Scientist: Which surface of the archaeal Trm112p-like protein does this minibinder cover?

Colleague: An exposed strand, the loops around it, and helical stretches on either side, one near the N-terminus. The complex structures and the effects on binding are all computed, not measured.

Scientist: The target sequence is: MNKTMTDILACPIDKNHPLELFEINEKSDIVSEGVLFCPKCTRFYPIIEEIPIMLPDELRDKKQEMEFLENFKDKLPEKIITKAKPWHL

The starting binder is: QNRMERVLRAMDRLLNQGRKDDPGAIYVRIPLARLPDFTPKEQVAAAKVLAKKNMLPIFVEGDNIFFFAV

Computed backbone of the complex, before any changes:
């Protein structure tokens, strides 16, 4: 994800803007893995392979997203890893 | 597997058409109803593949898939 996308992206659930960006990995100034977090509803949205995936809860892949959280648990804050919606570790 | 190839082709065509119809738009909107033969989950799976291929953020709001074409 280009970091300037944070100027455009809003929470798909409550339209809150801006979202909080938590970078996990970066390649040439592009976020390759990370989280977009809505401080209003406390939902997280993963950035996987440079792409933000911003889905309503019923259309998410829980297995993929739980694996994402487990893989990066040591690089993300507790408000995401243990408290975020729609699920956490 | 054959269904995944079909939904990918159909959605790829809709995405490309939307980008041609309005090249200046910040997103392309694809209503789920445009592909009624495929479930919302099948359409989202296809959208994830196309988002990666085209390097476009995706989000879903209501009954619509959005690709950011910036």
């Amino acid at each position: 994800m280009n970091k300037t996308m944070t100027d455009i992206l809003a929470c798909p659930i409550d339209k809150n803007h801006p979202l909080e960006l938590f970078e996990i990995n970066e390649k040439s100034d592009i976020v390759s893995e990370g989280v977009l977090f809505c401080p209003k509803c406390t939902r997280f949205y993963p950035i996987i392979e440079e792409i933000p995936i911003m889905l309503p809860d019923e259309l998410r892949d829980k297995k993929q997203e739980m694996e994402f959280l487990e893989n990066f648990k040591d690089k993300l804050p507790e408000k995401i890893i243990t408290k975020a919606k729609p699920w956490h570790l | 597997q054959n269904r995944m190839e079909r939904v990918l082709r159909a959605m790829d065509r809709l995405l490309n058409q939307g980008r041609k119809d309005d090249p200046g738009a910040i997103y392309v909107r694809i209503p789920l109803a445009r592909l009624p033969d495929f479930t919302p989950k099948e359409q989202v799976a296809a959208a994830k593949v196309l988002a990666k291929k085209n390097m476009l953020p995706i989000f879903v709001e209501g009954d619509n898939i959005f690709f950011f074409a910036v």

How do they meet?

Colleague: The binder's second strand pairs with the target's strand, with binder I58 and V60 making backbone hydrogen bonds to target P52 and M54. Its second helix and third strand add contacts on the flanks. Each round mutates the template, meaning the best binder so far.

Scientist: The first round is K48H, in the second helix, where the lysine hydrogen-bonds to target Q64. Suppose I claim this variant binds better than the template. Do you agree?

Colleague: I disagree; it is predicted to bind far worse. No reliable bound arrangement emerges. Histidine is shorter and less flexible than lysine, so it may fail to reach target Q64.

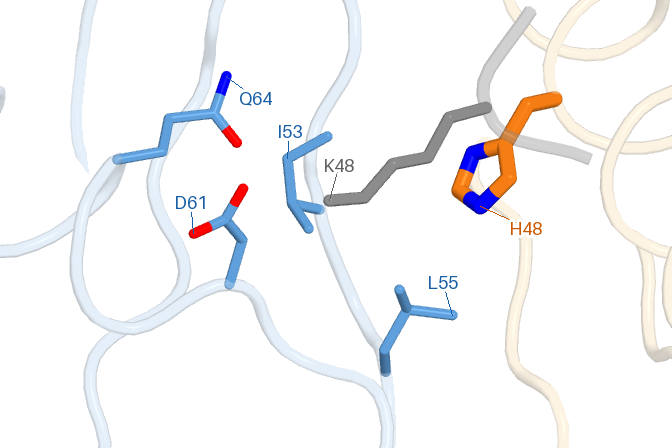
K48H near target I53, L55, D61 and Q64, with the old side chain gray, the new one orange and target residues blue. Only one of the repeated predictions is pictured each time, with dashes for its possible hydrogen bonds; the text goes by what most predictions agree on, which may be fewer bonds.

Scientist: Binder K52, in the same helix, lies against target E49 and forms a salt bridge with it. How does K52R alter the interaction?

Colleague: It leaves the predicted interaction about the same. Arginine keeps the salt bridge, though not the packing, which suggests either positive side chain serves. The template keeps lysine.

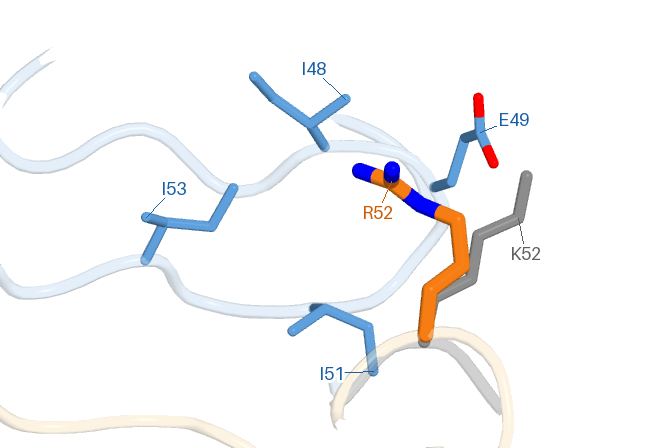
K52R with target I48, E49, I51 and I53.

Scientist: In the second strand, binder F59 rests on target M54, while V60 bonds to that residue's backbone and touches target L55 and P56. Does F59Y together with V60E raise binding?

Colleague: It doesn't; predicted binding falls sharply, and the binder cannot be placed with confidence. A charge beside nonpolar residues could be costly, as could the added hydroxyl, but this round cannot separate them.

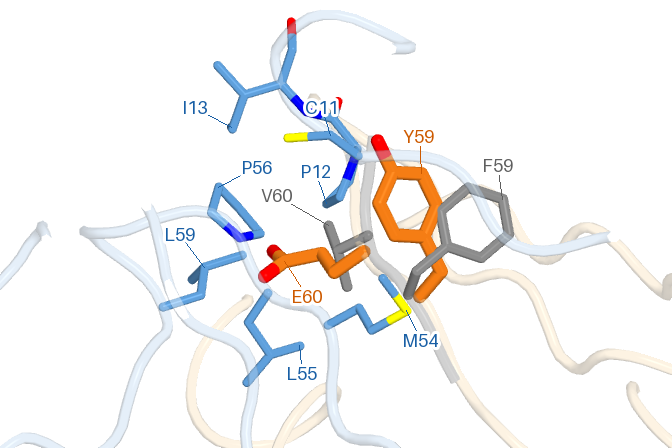
F59Y and V60E, laid onto the earlier design's pose, near target P12, M54, L55 and P56.

Scientist: Would F59V alone, removing that ring from beside target M54, hurt how the binder sticks?

Colleague: No, it should help a great deal. Valine still contacts target M54, and binder K48 gains packing against target I53. Valine favors strands, and its smaller size may let the two proteins settle together more easily. F59V enters the template.

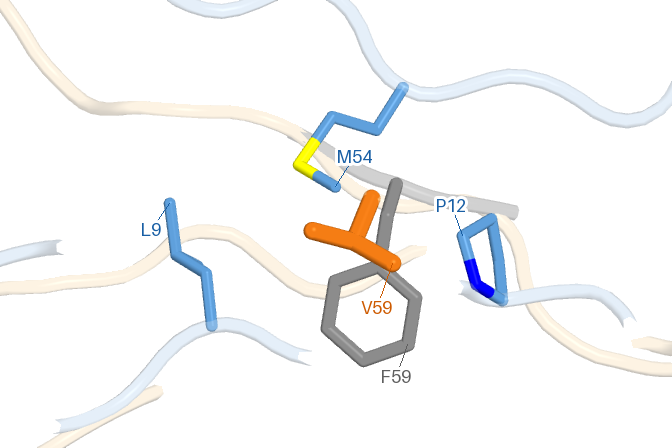
F59V with target L9, P12 and M54.

Scientist: K41Y and A51L come together in the second helix. The lysine only grazes target E58 and L59, and the alanine grazes target I51. Would this variant bind more weakly or more strongly?

Colleague: Much more weakly, by prediction, with no dependable bound structure. Larger side chains may crowd this helix against the target, although neither mutation can be blamed individually.

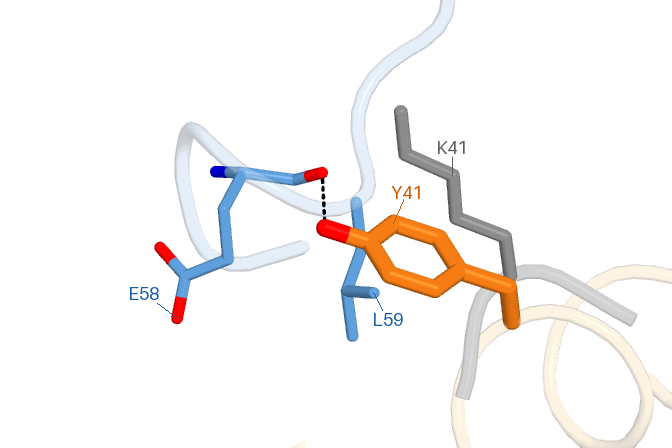
K41Y with target E58 and L59.

Scientist: Binder E61, in the second strand, starts out salt-bridged to target K15, but in the current template it leans on target P12. Does E61D make a better or a worse binder?

Colleague: A worse one, as modelled. Aspartate makes only glancing contact with target P12, K15 and P56. The charge is unchanged, so the shorter reach is the likely problem.

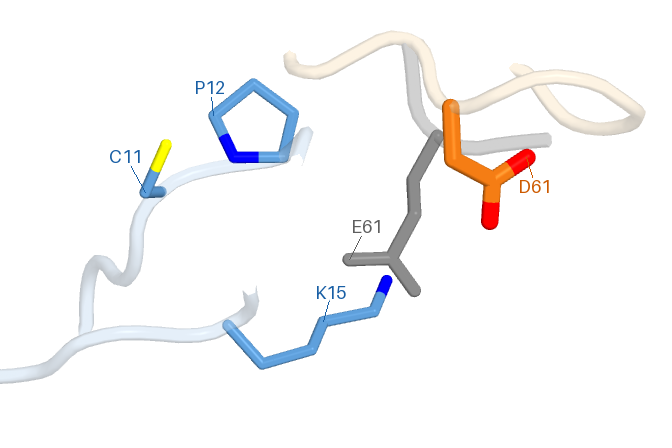
E61D with target C11, P12 and K15.

Scientist: E61A replaces that same glutamate beside target P12. I claim it beats the template. Agree or disagree?

Colleague: Disagree; it is expected to bind worse. Alanine still touches target P12, so the contacts don't explain the loss. With aspartate also falling short, glutamate's length and charge may both matter near target K15.

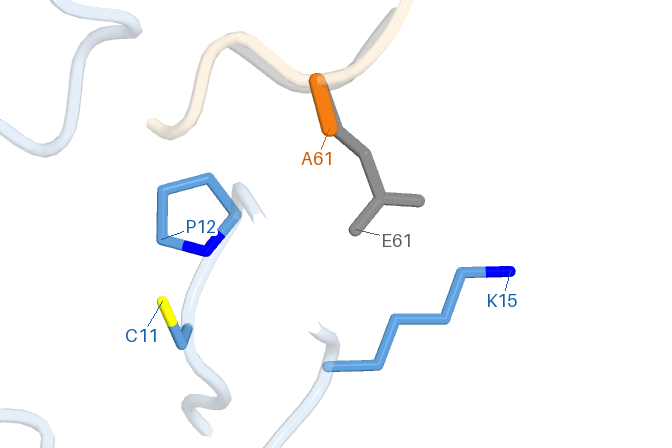
E61A with target C11, P12 and K15.

Scientist: Back in the second helix, binder A51 just brushes target I51. What does A51M alone do to the interaction?

Colleague: The computed interaction is greatly diminished, and the binder has no convincing placement. Both variants with a larger residue here fare badly, suggesting there is room for only a small one.

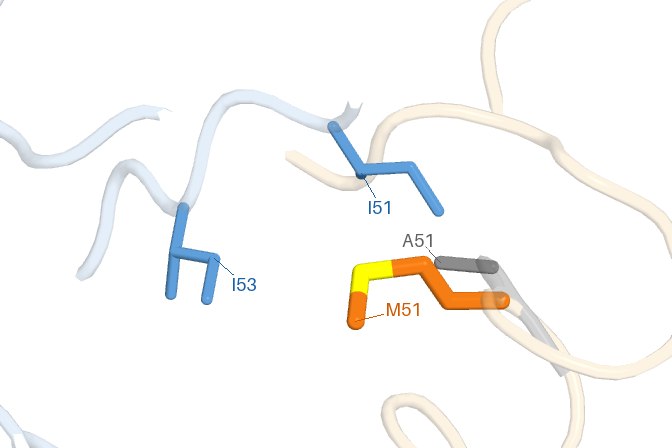
A51M with target I51 and I53.

Scientist: Binder I58, in the second strand, makes backbone bonds to target P52 and M54 and sits against target I53. Say whether I58L raises binding.

Colleague: It does, in the prediction. Leucine keeps all those contacts, and neighboring binder P57 picks up contact with target M5. Moving the side chain's branch point may improve the fit of the paired strands. I58L joins F59V in the template.

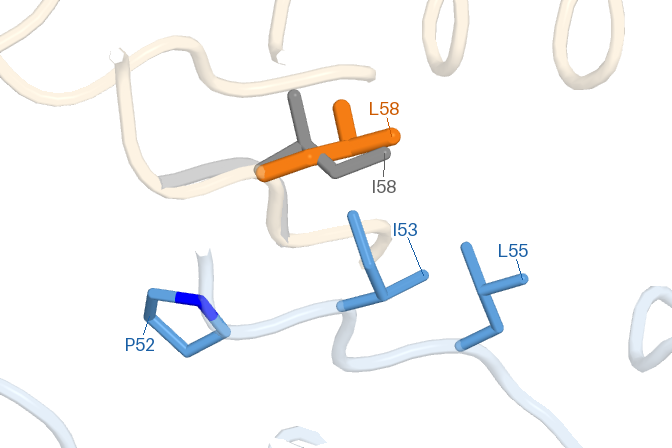
I58L with target P52, I53 and L55.

Scientist: Binder M4, in the first helix, has no consistent contact with the target. Would M4R hurt?

Colleague: No, no real effect is expected. Arginine makes no lasting contact either, presumably because the position lies away from the interface. Methionine stays.

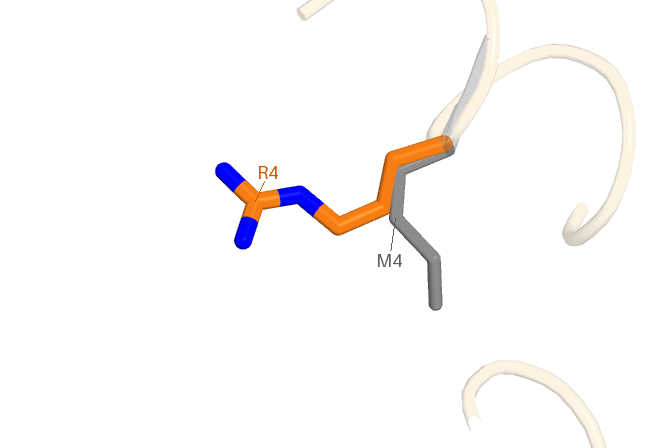
M4R, with no target residue close enough to draw.

Scientist: Next are P57A and V70Q together. The proline, in the second strand, touches target M5 and P52. The terminal valine touches target M5 and I8 in the starting design but has no steady partner in this template. Weaker or stronger?

Colleague: Stronger, the prediction says. Binder A57 keeps the contact with target P52, while Q70 lies against target M5 and hydrogen-bonds to the backbone of target N2 and E50. Binder P40 gains contact with target L59, and binder L58 with target L55, while binder K48 and L58 both lose target I53. The interface appears to shift, and either mutation could be responsible. Both are carried forward.

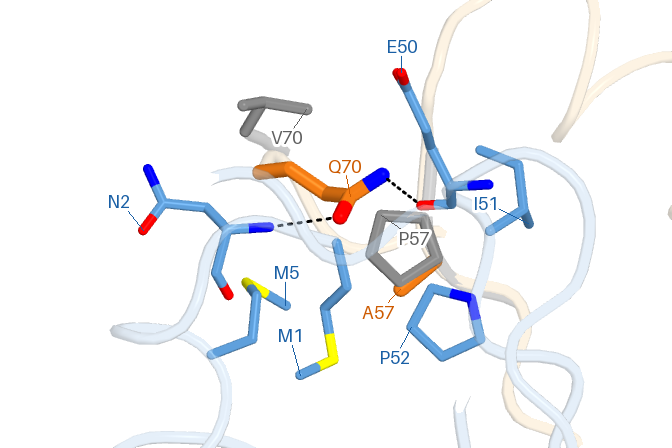
P57A and V70Q with target N2, M5, E50 and P52.

Scientist: Q70L removes the amide that bonds to target N2 and E50. Is the result a better or a worse binder?

Colleague: Neither; predicted binding stays comparable. Leucine nestles against target M1, M5 and P52, so nonpolar packing may make up for the lost hydrogen bonds. The template keeps glutamine.

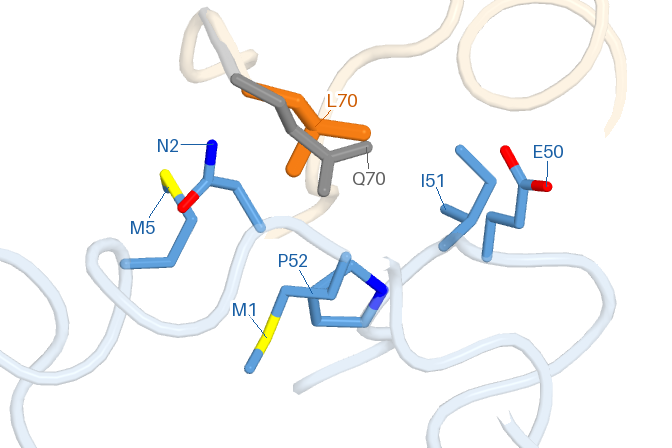
Q70L with target M1, N2, M5, E50 and P52.

Scientist: D12E changes a first-helix aspartate with no stable target contact. Would you agree that it improves on the template?

Colleague: I disagree; the two are computed to be about equal. Glutamate also finds no regular partner, so its extra length probably has nothing to reach. It is not kept.

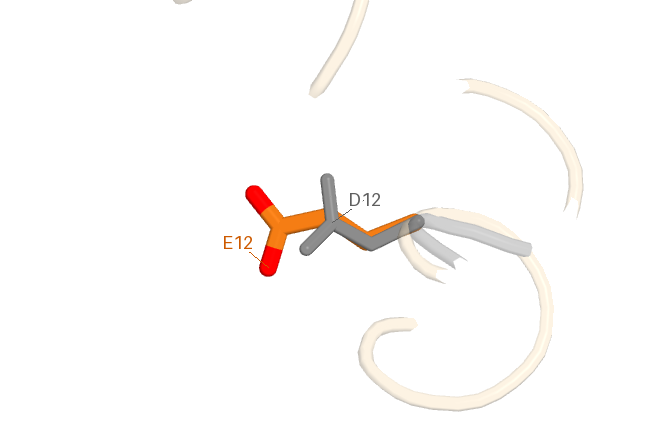
D12E, with no target residue near enough to show.

Scientist: Binder A45, in the second helix, makes no steady contact, and A69, near the chain's end, skims target M5. How do A45K and A69I together alter the interaction?

Colleague: They leave it essentially unaltered in the model. The lysine finds no partner and the isoleucine still only skims target M5, so the added bulk seems to go unused. Neither is retained.

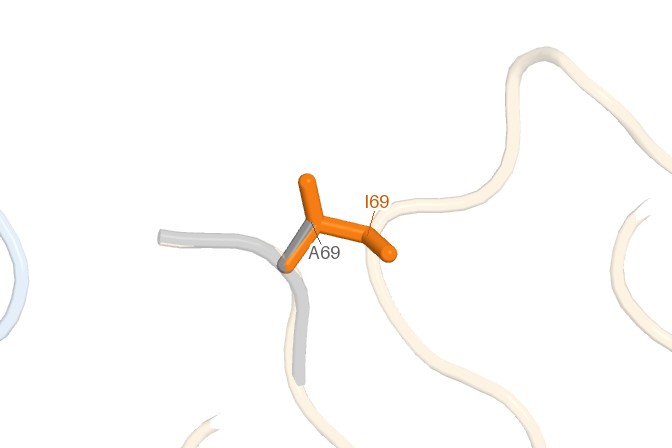
A69I, with no target residue close enough to draw.

Scientist: Binder A57 sits against target P52 in the strand pairing. Does A57I raise binding?

Colleague: It doesn't; it is predicted to lower it. Isoleucine reaches target M5 and L9 as well as P52, but binder P40 loses target L59, and binder K48 loses its hydrogen bond to target Q64. The bulk may tilt the binder, gaining local contacts at the expense of the second helix.

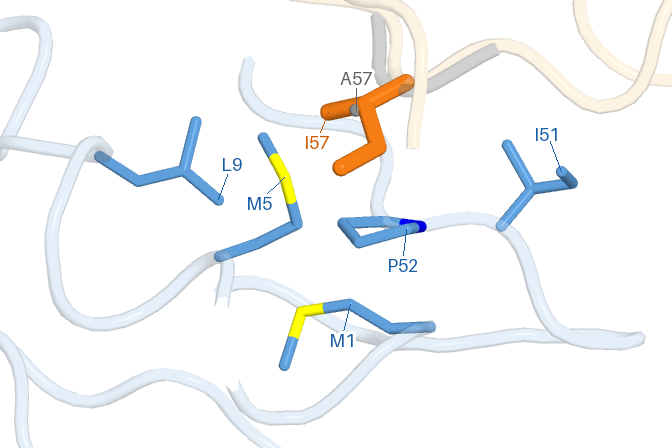
A57I with target M5, L9 and P52.

Scientist: K52R returns on the current template, where the lysine still touches and pairs its charge with target E49. Would it hurt now?

Colleague: No, it should have no real effect on predicted binding. Arginine preserves both the packing and the salt bridge, again suggesting that the shared positive charge is what counts. Lysine stays.

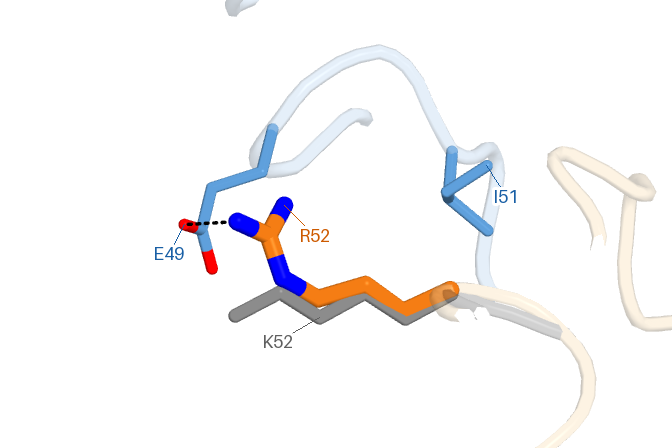
K52R with target E49 and I51.

Scientist: Now K52R comes with V60E. The lysine pairs with target E49, and the valine bonds to target M54's backbone while touching target L55 and P56. Would that bind more weakly or more strongly?

Colleague: Far more weakly, as computed. Arginine keeps its contacts. Glutamate keeps the backbone bond and touches target P56 and L59, but no longer L55. Binder P40, K48 and E61 also lose their respective contacts with target L59, Q64 and P12. Since K52R alone is neutral on this template, V60E is the likely cause, plausibly because a charged group must shed water to sit on a nonpolar patch.

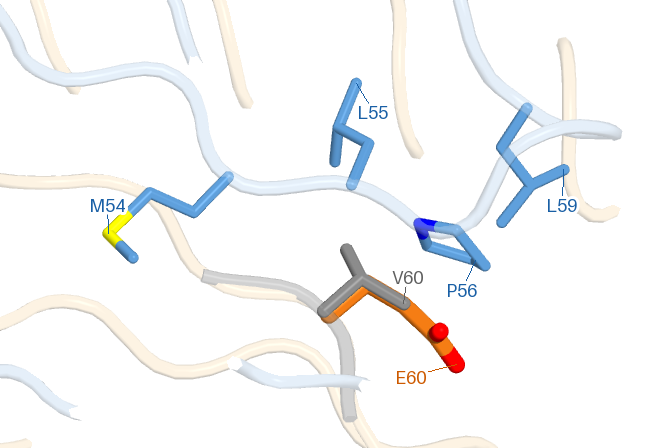
V60E with target M54, L55, P56 and L59.

Scientist: Binder L56, in the loop before the second strand, has only a light contact with target I51. Does L56Y make the binder better or worse?

Colleague: Neither; it is modelled as comparable. Tyrosine's contact with target I51 is just as faint, so the side chain probably contributes little. Leucine remains.

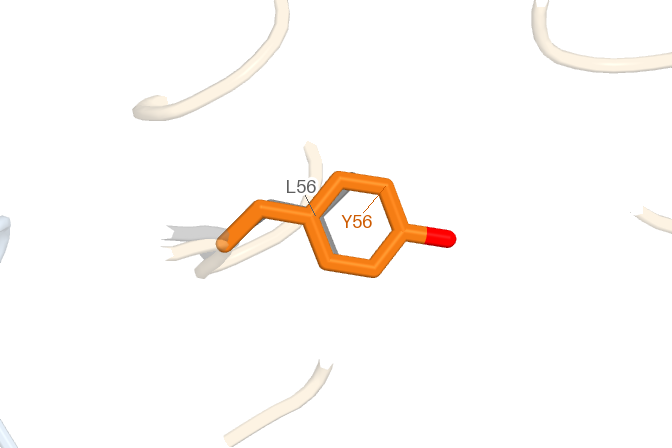
L56Y, with no target residue near enough to show.

Scientist: Take L14A with F68Y. The leucine, in the first helix, has no persistent target contact, while the phenylalanine, in the third strand, covers target M5, I8 and L9. I claim this variant binds better. Agree or disagree?

Colleague: Disagree; predicted binding is about equal. Alanine stays out of the interface, and tyrosine covers the same target residues, probably because the aromatic ring is preserved. The template is unchanged.

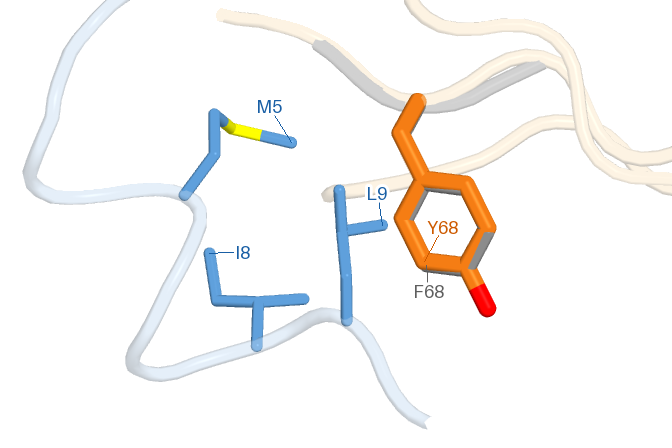
F68Y with target M5, I8 and L9.

Scientist: Which design ranks best overall?

Colleague: The one carrying P57A, I58L, F59V and V70Q. It is predicted to bind far better than the start, with a confidently modelled interface.

Its sequence is: QNRMERVLRAMDRLLNQGRKDDPGAIYVRIPLARLPDFTPKEQVAAAKVLAKKNMLALVVEGDNIFFFAQ

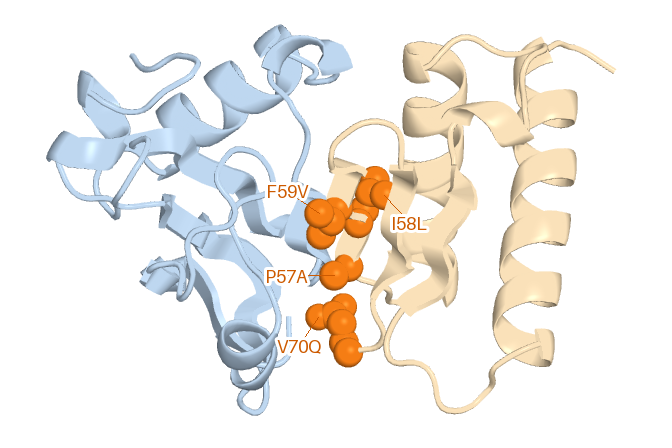
The final complex, with the target pale blue, the binder pale orange and side chains that differ from the start as orange spheres.

Scientist: What does this target want from a binder?

Colleague: The predictions favor a strand whose backbone, at binder positions 58 and 60, pairs with target P52 and M54, and whose side chains are nonpolar and modest in size. That means leucine at 58, valine at 59 against target M54, and valine at 60 against target L55 and P56. Alanine suits binder position 57, and glutamate suits 61, beside target P12.

On the binder's second helix, they favor nonpolar P40 and V44 against target L59, lysine at 48 reaching target Q64, a small residue at 51, and lysine or arginine at 52 facing target E49. Binder M55 lies against target E50 and I51. Near the target's N-terminus, an aromatic ring at binder position 68 covers the nonpolar helix face, and either glutamine or leucine serves at 70.

They disfavor a binder with histidine at 48, bulk at 51 or 57, phenylalanine at 59, a negative charge at 60, or a shortened side chain at 61. Mutations away from the interface make little predicted difference, and extra contacts at one position can cost the fit elsewhere.